The surface this nanobody covers on its target, a bacterial DUF4242 domain-containing protein, combines two proline-bearing loops with the side of a helix, where nonpolar side chains lie among charged ones. Nothing here comes from an experiment: the structures and all effects on binding are computed.

The target sequence: MPKFLIEREIPGAGNLSTQELQAISQKSCSVLQSMGPQIQWVQSYVTGDKIYCVYIAPNEETIREHASQGGFPANRVSEIKSMIDPTTAE

The starting nanobody: QVQLVESGGGLVQPGGSLRLSCVASGFTLSNIQINWFRQAPGKEREFVAGVLLKIDVTYYADSVKGRFTVSRDDAKNTVYLQMNSLKPEDTGVYYCKRSRDSGGDDLWGQGTQVTVSS

Predicted complex (target, then binder):
């Protein structure tokens, strides 16, 4: 099943409190529960002005439906075609 | 047909207050992200404040925390920016922006001028 990288522009995201991040996470999980097992949240990386999310889903439409139901921005959605690390150099 | 319209700007003395409005036409605000930006003459547009409307999470630039507050009136399809304790450095044109994918493509309003001077 494909993986996607989602860029979410939330200016000042790096300064969101633990409570605010919890609210975002709870909403995401609630939406995921209603959408069923076809979409899975892997993890997210909170940076200064963006949250980068990695999801497993059948297609981009499913990713954007999750964003729509949660009220989250999905400014760019990219299918992850492959992953590389230092072992790829071998 | 879809647009955002800002209003409520004006001239105010330091320490004063203004409330800006961002009214949406052609779509509903209640489930989207709205951000406020400002641009002073000769400067880049900068983030001021924003909200994830679905879950009521607000966030602010450090320069405005404790002075500015975002709120909404769903019946009027409007997001507000309450600006208190205004300073000369708050002077600029204020824009509201809808982010791509809670209601389509990125959408900017035309802006409203805020001038803070003695």

Each variant is made from the template, meaning the best design so far.

The binder's Gln33, in CDR1, hydrogen-bonds to the backbone of target Glu9 and rests against Pro73. Does Q33D compromise binding? Yes, predicted binding suffers. Aspartate only grazes target Gly71 and Pro73, and the hydrogen bond is gone. A short, charged side chain probably suits this proline-lined spot poorly.

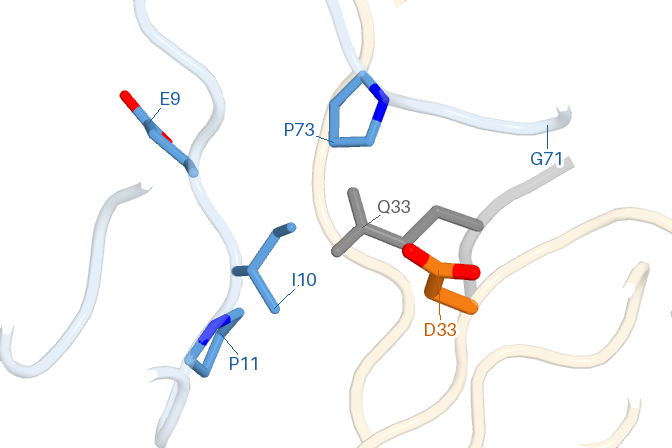
Q33D near target Glu9, Gly71 and Pro73, with the old side chain gray, the new one orange and target residues blue. Dashes in these pictures mark polar contacts in a single prediction; the discussion ignores those that don't recur across predictions.

In CDR2, Ile55 leans on the target's helix at Ile24 and Lys27. Is I55V likely to hurt the interaction? No, it is predicted to help, and it joins the template. Valine keeps both contacts, while binder Val57 now reaches target Ile24. Trimming one carbon may let the loop settle closer.

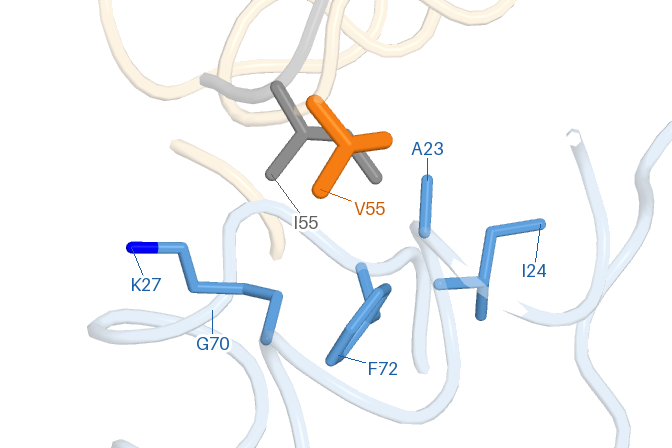
I55V beside target Ile24 and Lys27.

Back at Gln33, with its hold on target Glu9 and Pro73, does the binder attach better after Q33L? Yes, in the model it does, and the mutation is carried forward. Leucine gives up the hydrogen bond but lies against target Ile10 and Pro73. Binder Asn35 and Phe37 pick up target Pro11, and binder Phe47 meets target Gly12, though binder Tyr59 lets go of that loop. Together with the aspartate result, this suggests a site that prefers a nonpolar side chain.

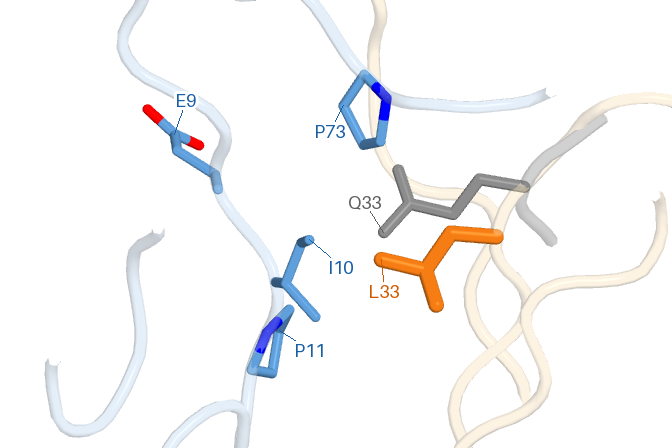
Q33L among target Glu9, Ile10, Pro11 and Pro73.

Binder Lys54 lies along target Lys27, Gly70 and Gly71. Is the K54F variant a weaker or stronger partner? Much weaker, by prediction. Of the three, the ring keeps only Lys27, and binder Leu33 and Val55 lose target Pro73 and Phe72 respectively. Despite a new backbone hydrogen bond from binder Tyr60 to target Asn15, a rigid ring seems a poor substitute for flexible, charged lysine.

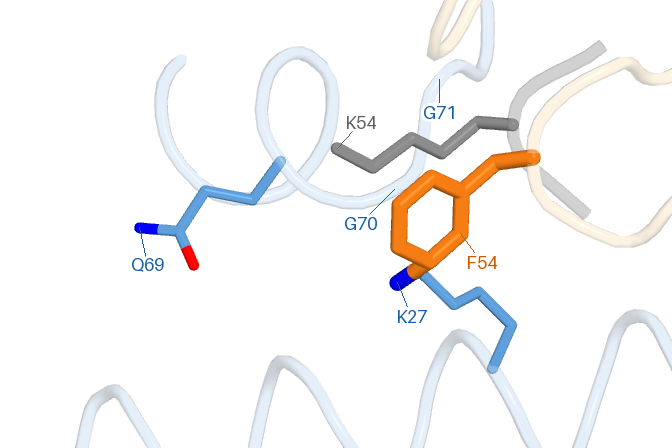
K54F with target Lys27, Gly70 and Gly71.

The binder's Asn35 touches target Pro11. Is binding lower or higher after N35D? Lower, the model says. Aspartate still meets Pro11, while binder Tyr59 gains target Ile10 and binder Val55 loses target Ile24. The shape hardly changes, so the likely cost is placing a charge against a nonpolar ring.

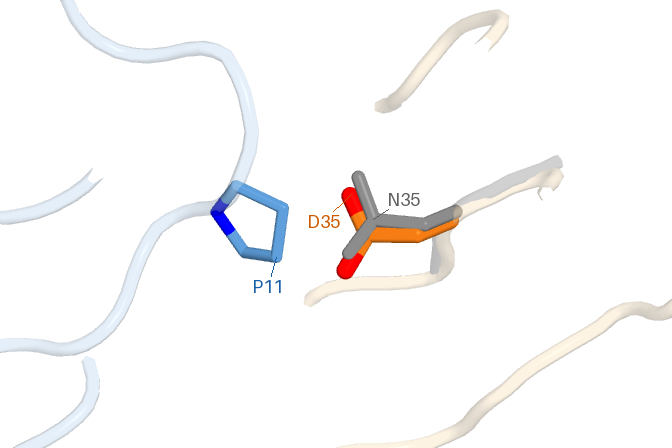
N35D next to target Pro11.

Ser99, in CDR3, only brushes target Glu9 and Pro11. Does S99L compromise binding? Yes, computed binding drops. Leucine makes fuller contact with Pro11, and binder Asp101 gains a backbone hydrogen bond with target Ala74. These gains leave the decline unexplained.

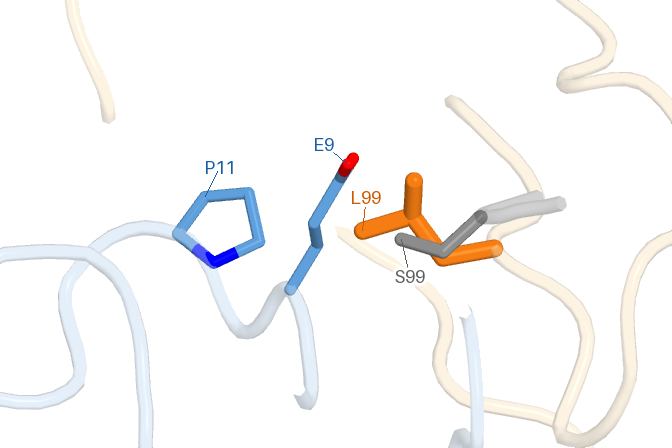
S99L near target Glu9 and Pro11.

K54F/S99L replaces both the lysine beside target Lys27, Gly70 and Gly71 and the serine near target Pro11. Is the pair likely to hurt? Yes, it is expected to hurt badly. Leu99 meets Pro11, and this time Phe54 keeps all the lysine's partners and adds target Phe72. However, binder Val55 loses Phe72, and binder Arg100 loses its backbone hydrogen bond to target Asn75. The ring may be making contacts at its neighbor's expense.

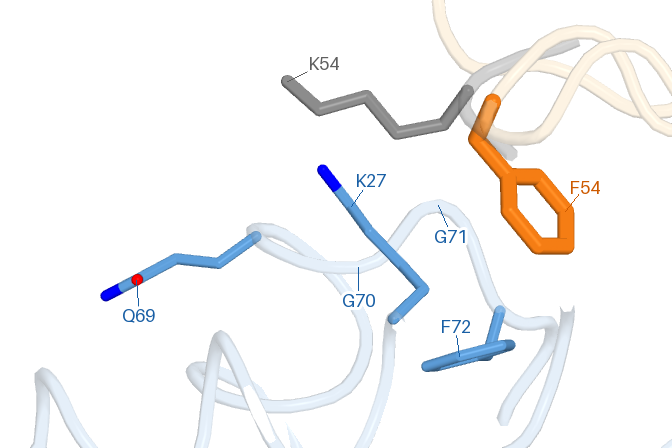
K54F in the double variant, with target Lys27, Gly70, Gly71 and Phe72.

N35Y puts a large ring in place of the asparagine touching target Pro11. Does the binder attach better? No, it is predicted to attach less well. Tyrosine keeps Pro11, and binder Lys54 gains a hydrogen bond to the backbone of target Gln69. But binder Leu33 leaves target Ile10, and the bond from binder Arg100 to target Asn75 breaks, hinting that the bulk displaces nearby residues.

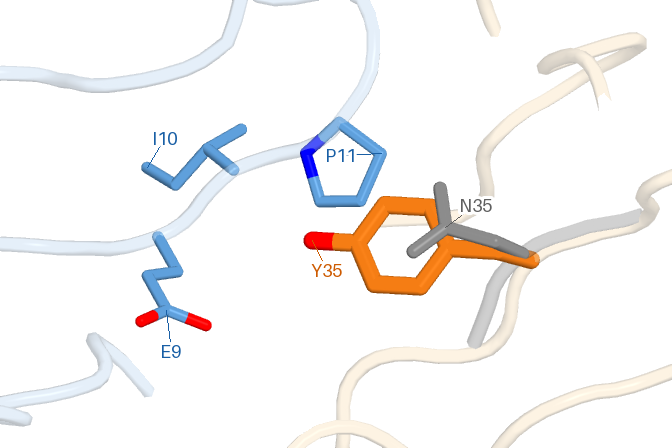
N35Y beside target Glu9, Ile10 and Pro11.

Binder Ile34 has no lasting contact with the target, whereas Lys54 borders target Lys27, Gly70 and Gly71. Is I34T/K54F a weaker or stronger partner? Far weaker, it appears from the model. Phe54 misses Gly71, binder Val55 comes off target Ile24 and Phe72, and binder Arg100 again loses target Asn75. Threonine's share is unclear, since K54F alone already brings a large predicted loss.

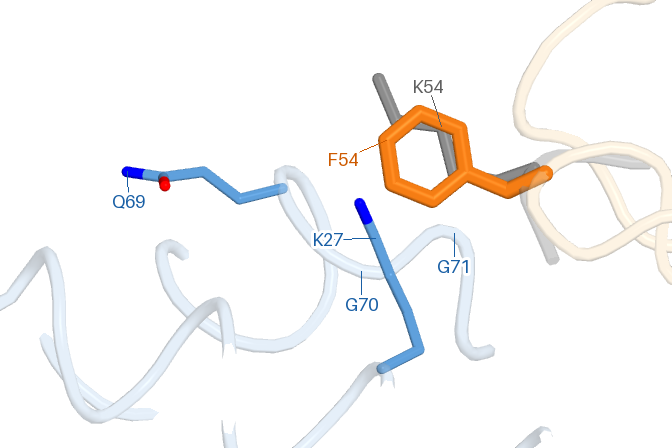
K54F, from I34T/K54F, near target Lys27, Gly70 and Gly71.

In CDR3, Ser102 hydrogen-bonds to target Arg64. Is binding lower or higher after S102G? Neither: the prediction is essentially the same, and the template stays. Glycine merely skims target Arg64, Ala74 and Asn75, so the serine's bond is probably worth little.

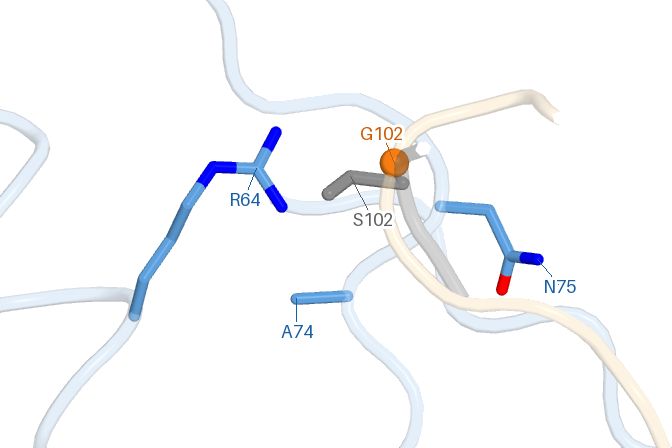
S102G with target Arg64, Ala74 and Asn75.

Binder Arg100 holds target Asn75 through a backbone hydrogen bond. Does R100N compromise binding? No, modelled binding is about unchanged, and the template keeps arginine. Asparagine makes the same bond, which plausibly explains why the side chain matters so little.

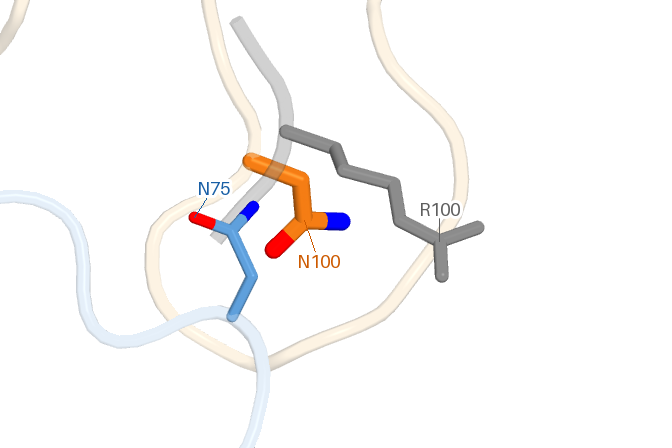
R100N beside target Asn75.

Val57, in CDR2, sits against target Glu20. Is V57W likely to hurt the interaction? Yes, the model expects so. Tryptophan spreads over target Leu16, Glu20, Ala23 and Ile24 and hydrogen-bonds to the Glu20 backbone, and other CDR2 residues gain contacts too. Yet binder Val55, Tyr59 and Asp62 lose target Ile24, Gly12 and Asn15 respectively. The big ring may disturb a fit worth more than the surface it adds.

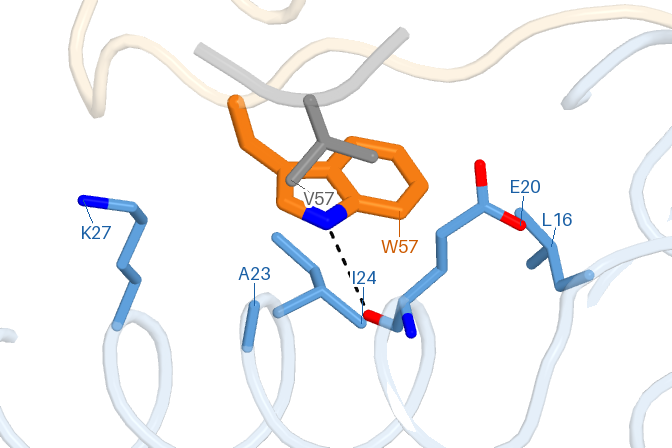
V57W with target Leu16, Glu20, Ala23 and Ile24.

K54M swaps the lysine along target Lys27, Gly70 and Gly71 for a similarly flexible but neutral chain. Does the binder attach better? No, predicted attachment is poorer, though the drop is smaller than with phenylalanine. Methionine keeps Lys27 and Gly70 but not Gly71, and binder Val55 loses target Ile24 and Phe72. Flexibility alone seems insufficient, so lysine's charged tip may matter too.

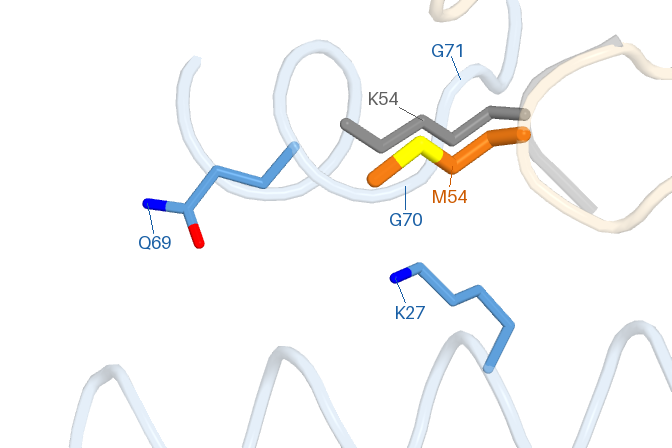
K54M near target Lys27, Gly70 and Gly71.

Binder Leu52 presses on target Ile24. Is the L52S variant a weaker or stronger partner? Far weaker, as computed. No reliable bound arrangement emerges, so there are no new contacts to read. Small, polar serine presumably removes a hydrophobic support that CDR2 needs.

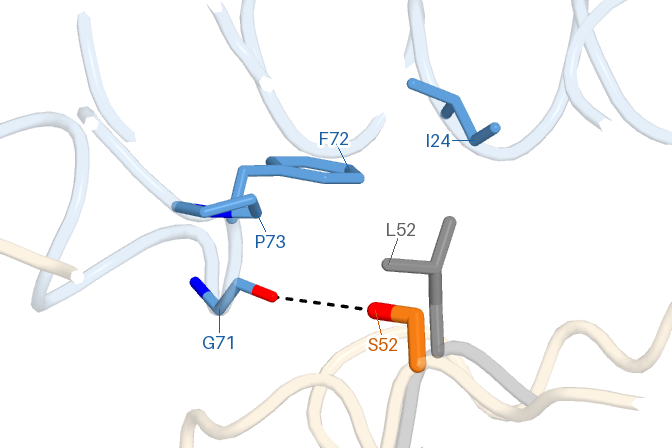
L52S with target Ile24, Phe72 and Pro73.

Binder Leu29 makes no consistent target contact, while Ser102 hydrogen-bonds to target Arg64. Is binding lower or higher after L29S/S102G? Higher, by prediction, and both mutations enter the template. Ser29 also stays off the target, and Gly102 bonds to Arg64 through its backbone. Binder Ile32 now covers target Gly71, Phe72 and Pro73, although binder Leu33 loses Pro73 and binder Arg100 loses target Asn75. Since S102G alone changes little, Ser29 may be reshaping CDR1, but whether it needs the glycine is untested.

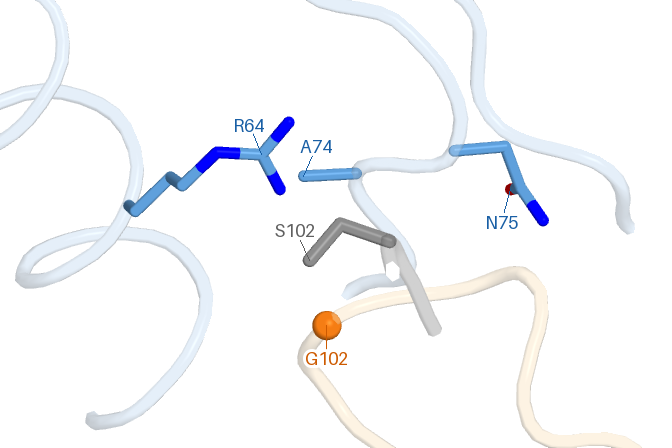
S102G, from L29S/S102G, near target Arg64, Ala74 and Asn75.

Binder Asn35 touches target Pro11, and binder Tyr59 hydrogen-bonds to that proline's backbone while resting on target Gly12 and Leu16. Does N35L/Y59M compromise binding? Yes, predicted binding weakens. Leucine keeps Pro11, and methionine meets target Ile10 and Gly12 but makes no hydrogen bond. Binder Leu33, Phe37 and Phe47 each lose a contact along that loop. The missing hydroxyl is a plausible cause, though neither mutation is tested alone.

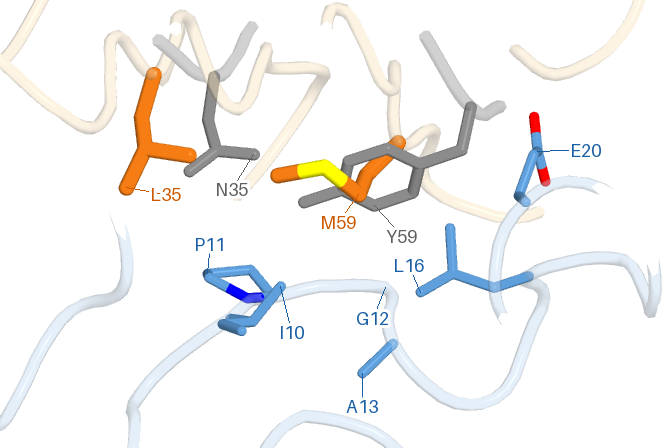
N35L/Y59M around target Ile10, Pro11, Gly12 and Leu16.

The best design overall is L29S/Q33L/I55V/S102G. It is predicted to bind far better than the starting nanobody, and its interface is modelled with confidence.

Its sequence: QVQLVESGGGLVQPGGSLRLSCVASGFTSSNILINWFRQAPGKEREFVAGVLLKVDVTYYADSVKGRFTVSRDDAKNTVYLQMNSLKPEDTGVYYCKRSRDGGGDDLWGQGTQVTVSS

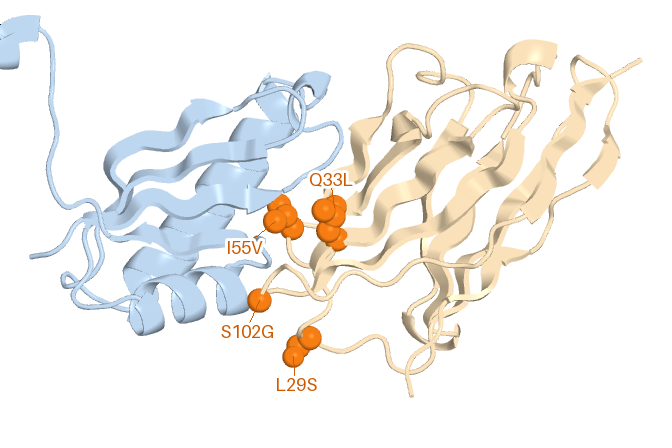
The whole final complex, with the target pale blue, the binder pale orange and the mutated side chains as orange spheres.

So what does this target want? Along its Ile10–Gly12 loop, the predictions favor a binder with nonpolar Leu33, small neutral Asn35, and the rings of Phe37, Phe47 and Tyr59, the last also supplying a hydrogen bond. Against the helix around target Ile24, they favor modest aliphatic side chains: binder Leu52, Val55 and Val57. The target's Gly70–Pro73 loop is met by binder Ile32 and Lys54, and in the final design that lysine also hydrogen-bonds to the backbone of target Ser68. CDR3 adds hydrogen bonds from Asp101 and Gly102, and tolerates the swaps tried at positions 100 and 102.

The predictions disfavor aspartate at binder positions 33 and 35, serine at 52, nonpolar replacements for Lys54, and extra bulk at 35, 57 or 99. A side chain that touches more of this target can still lower predicted binding, so check what its neighbors lose.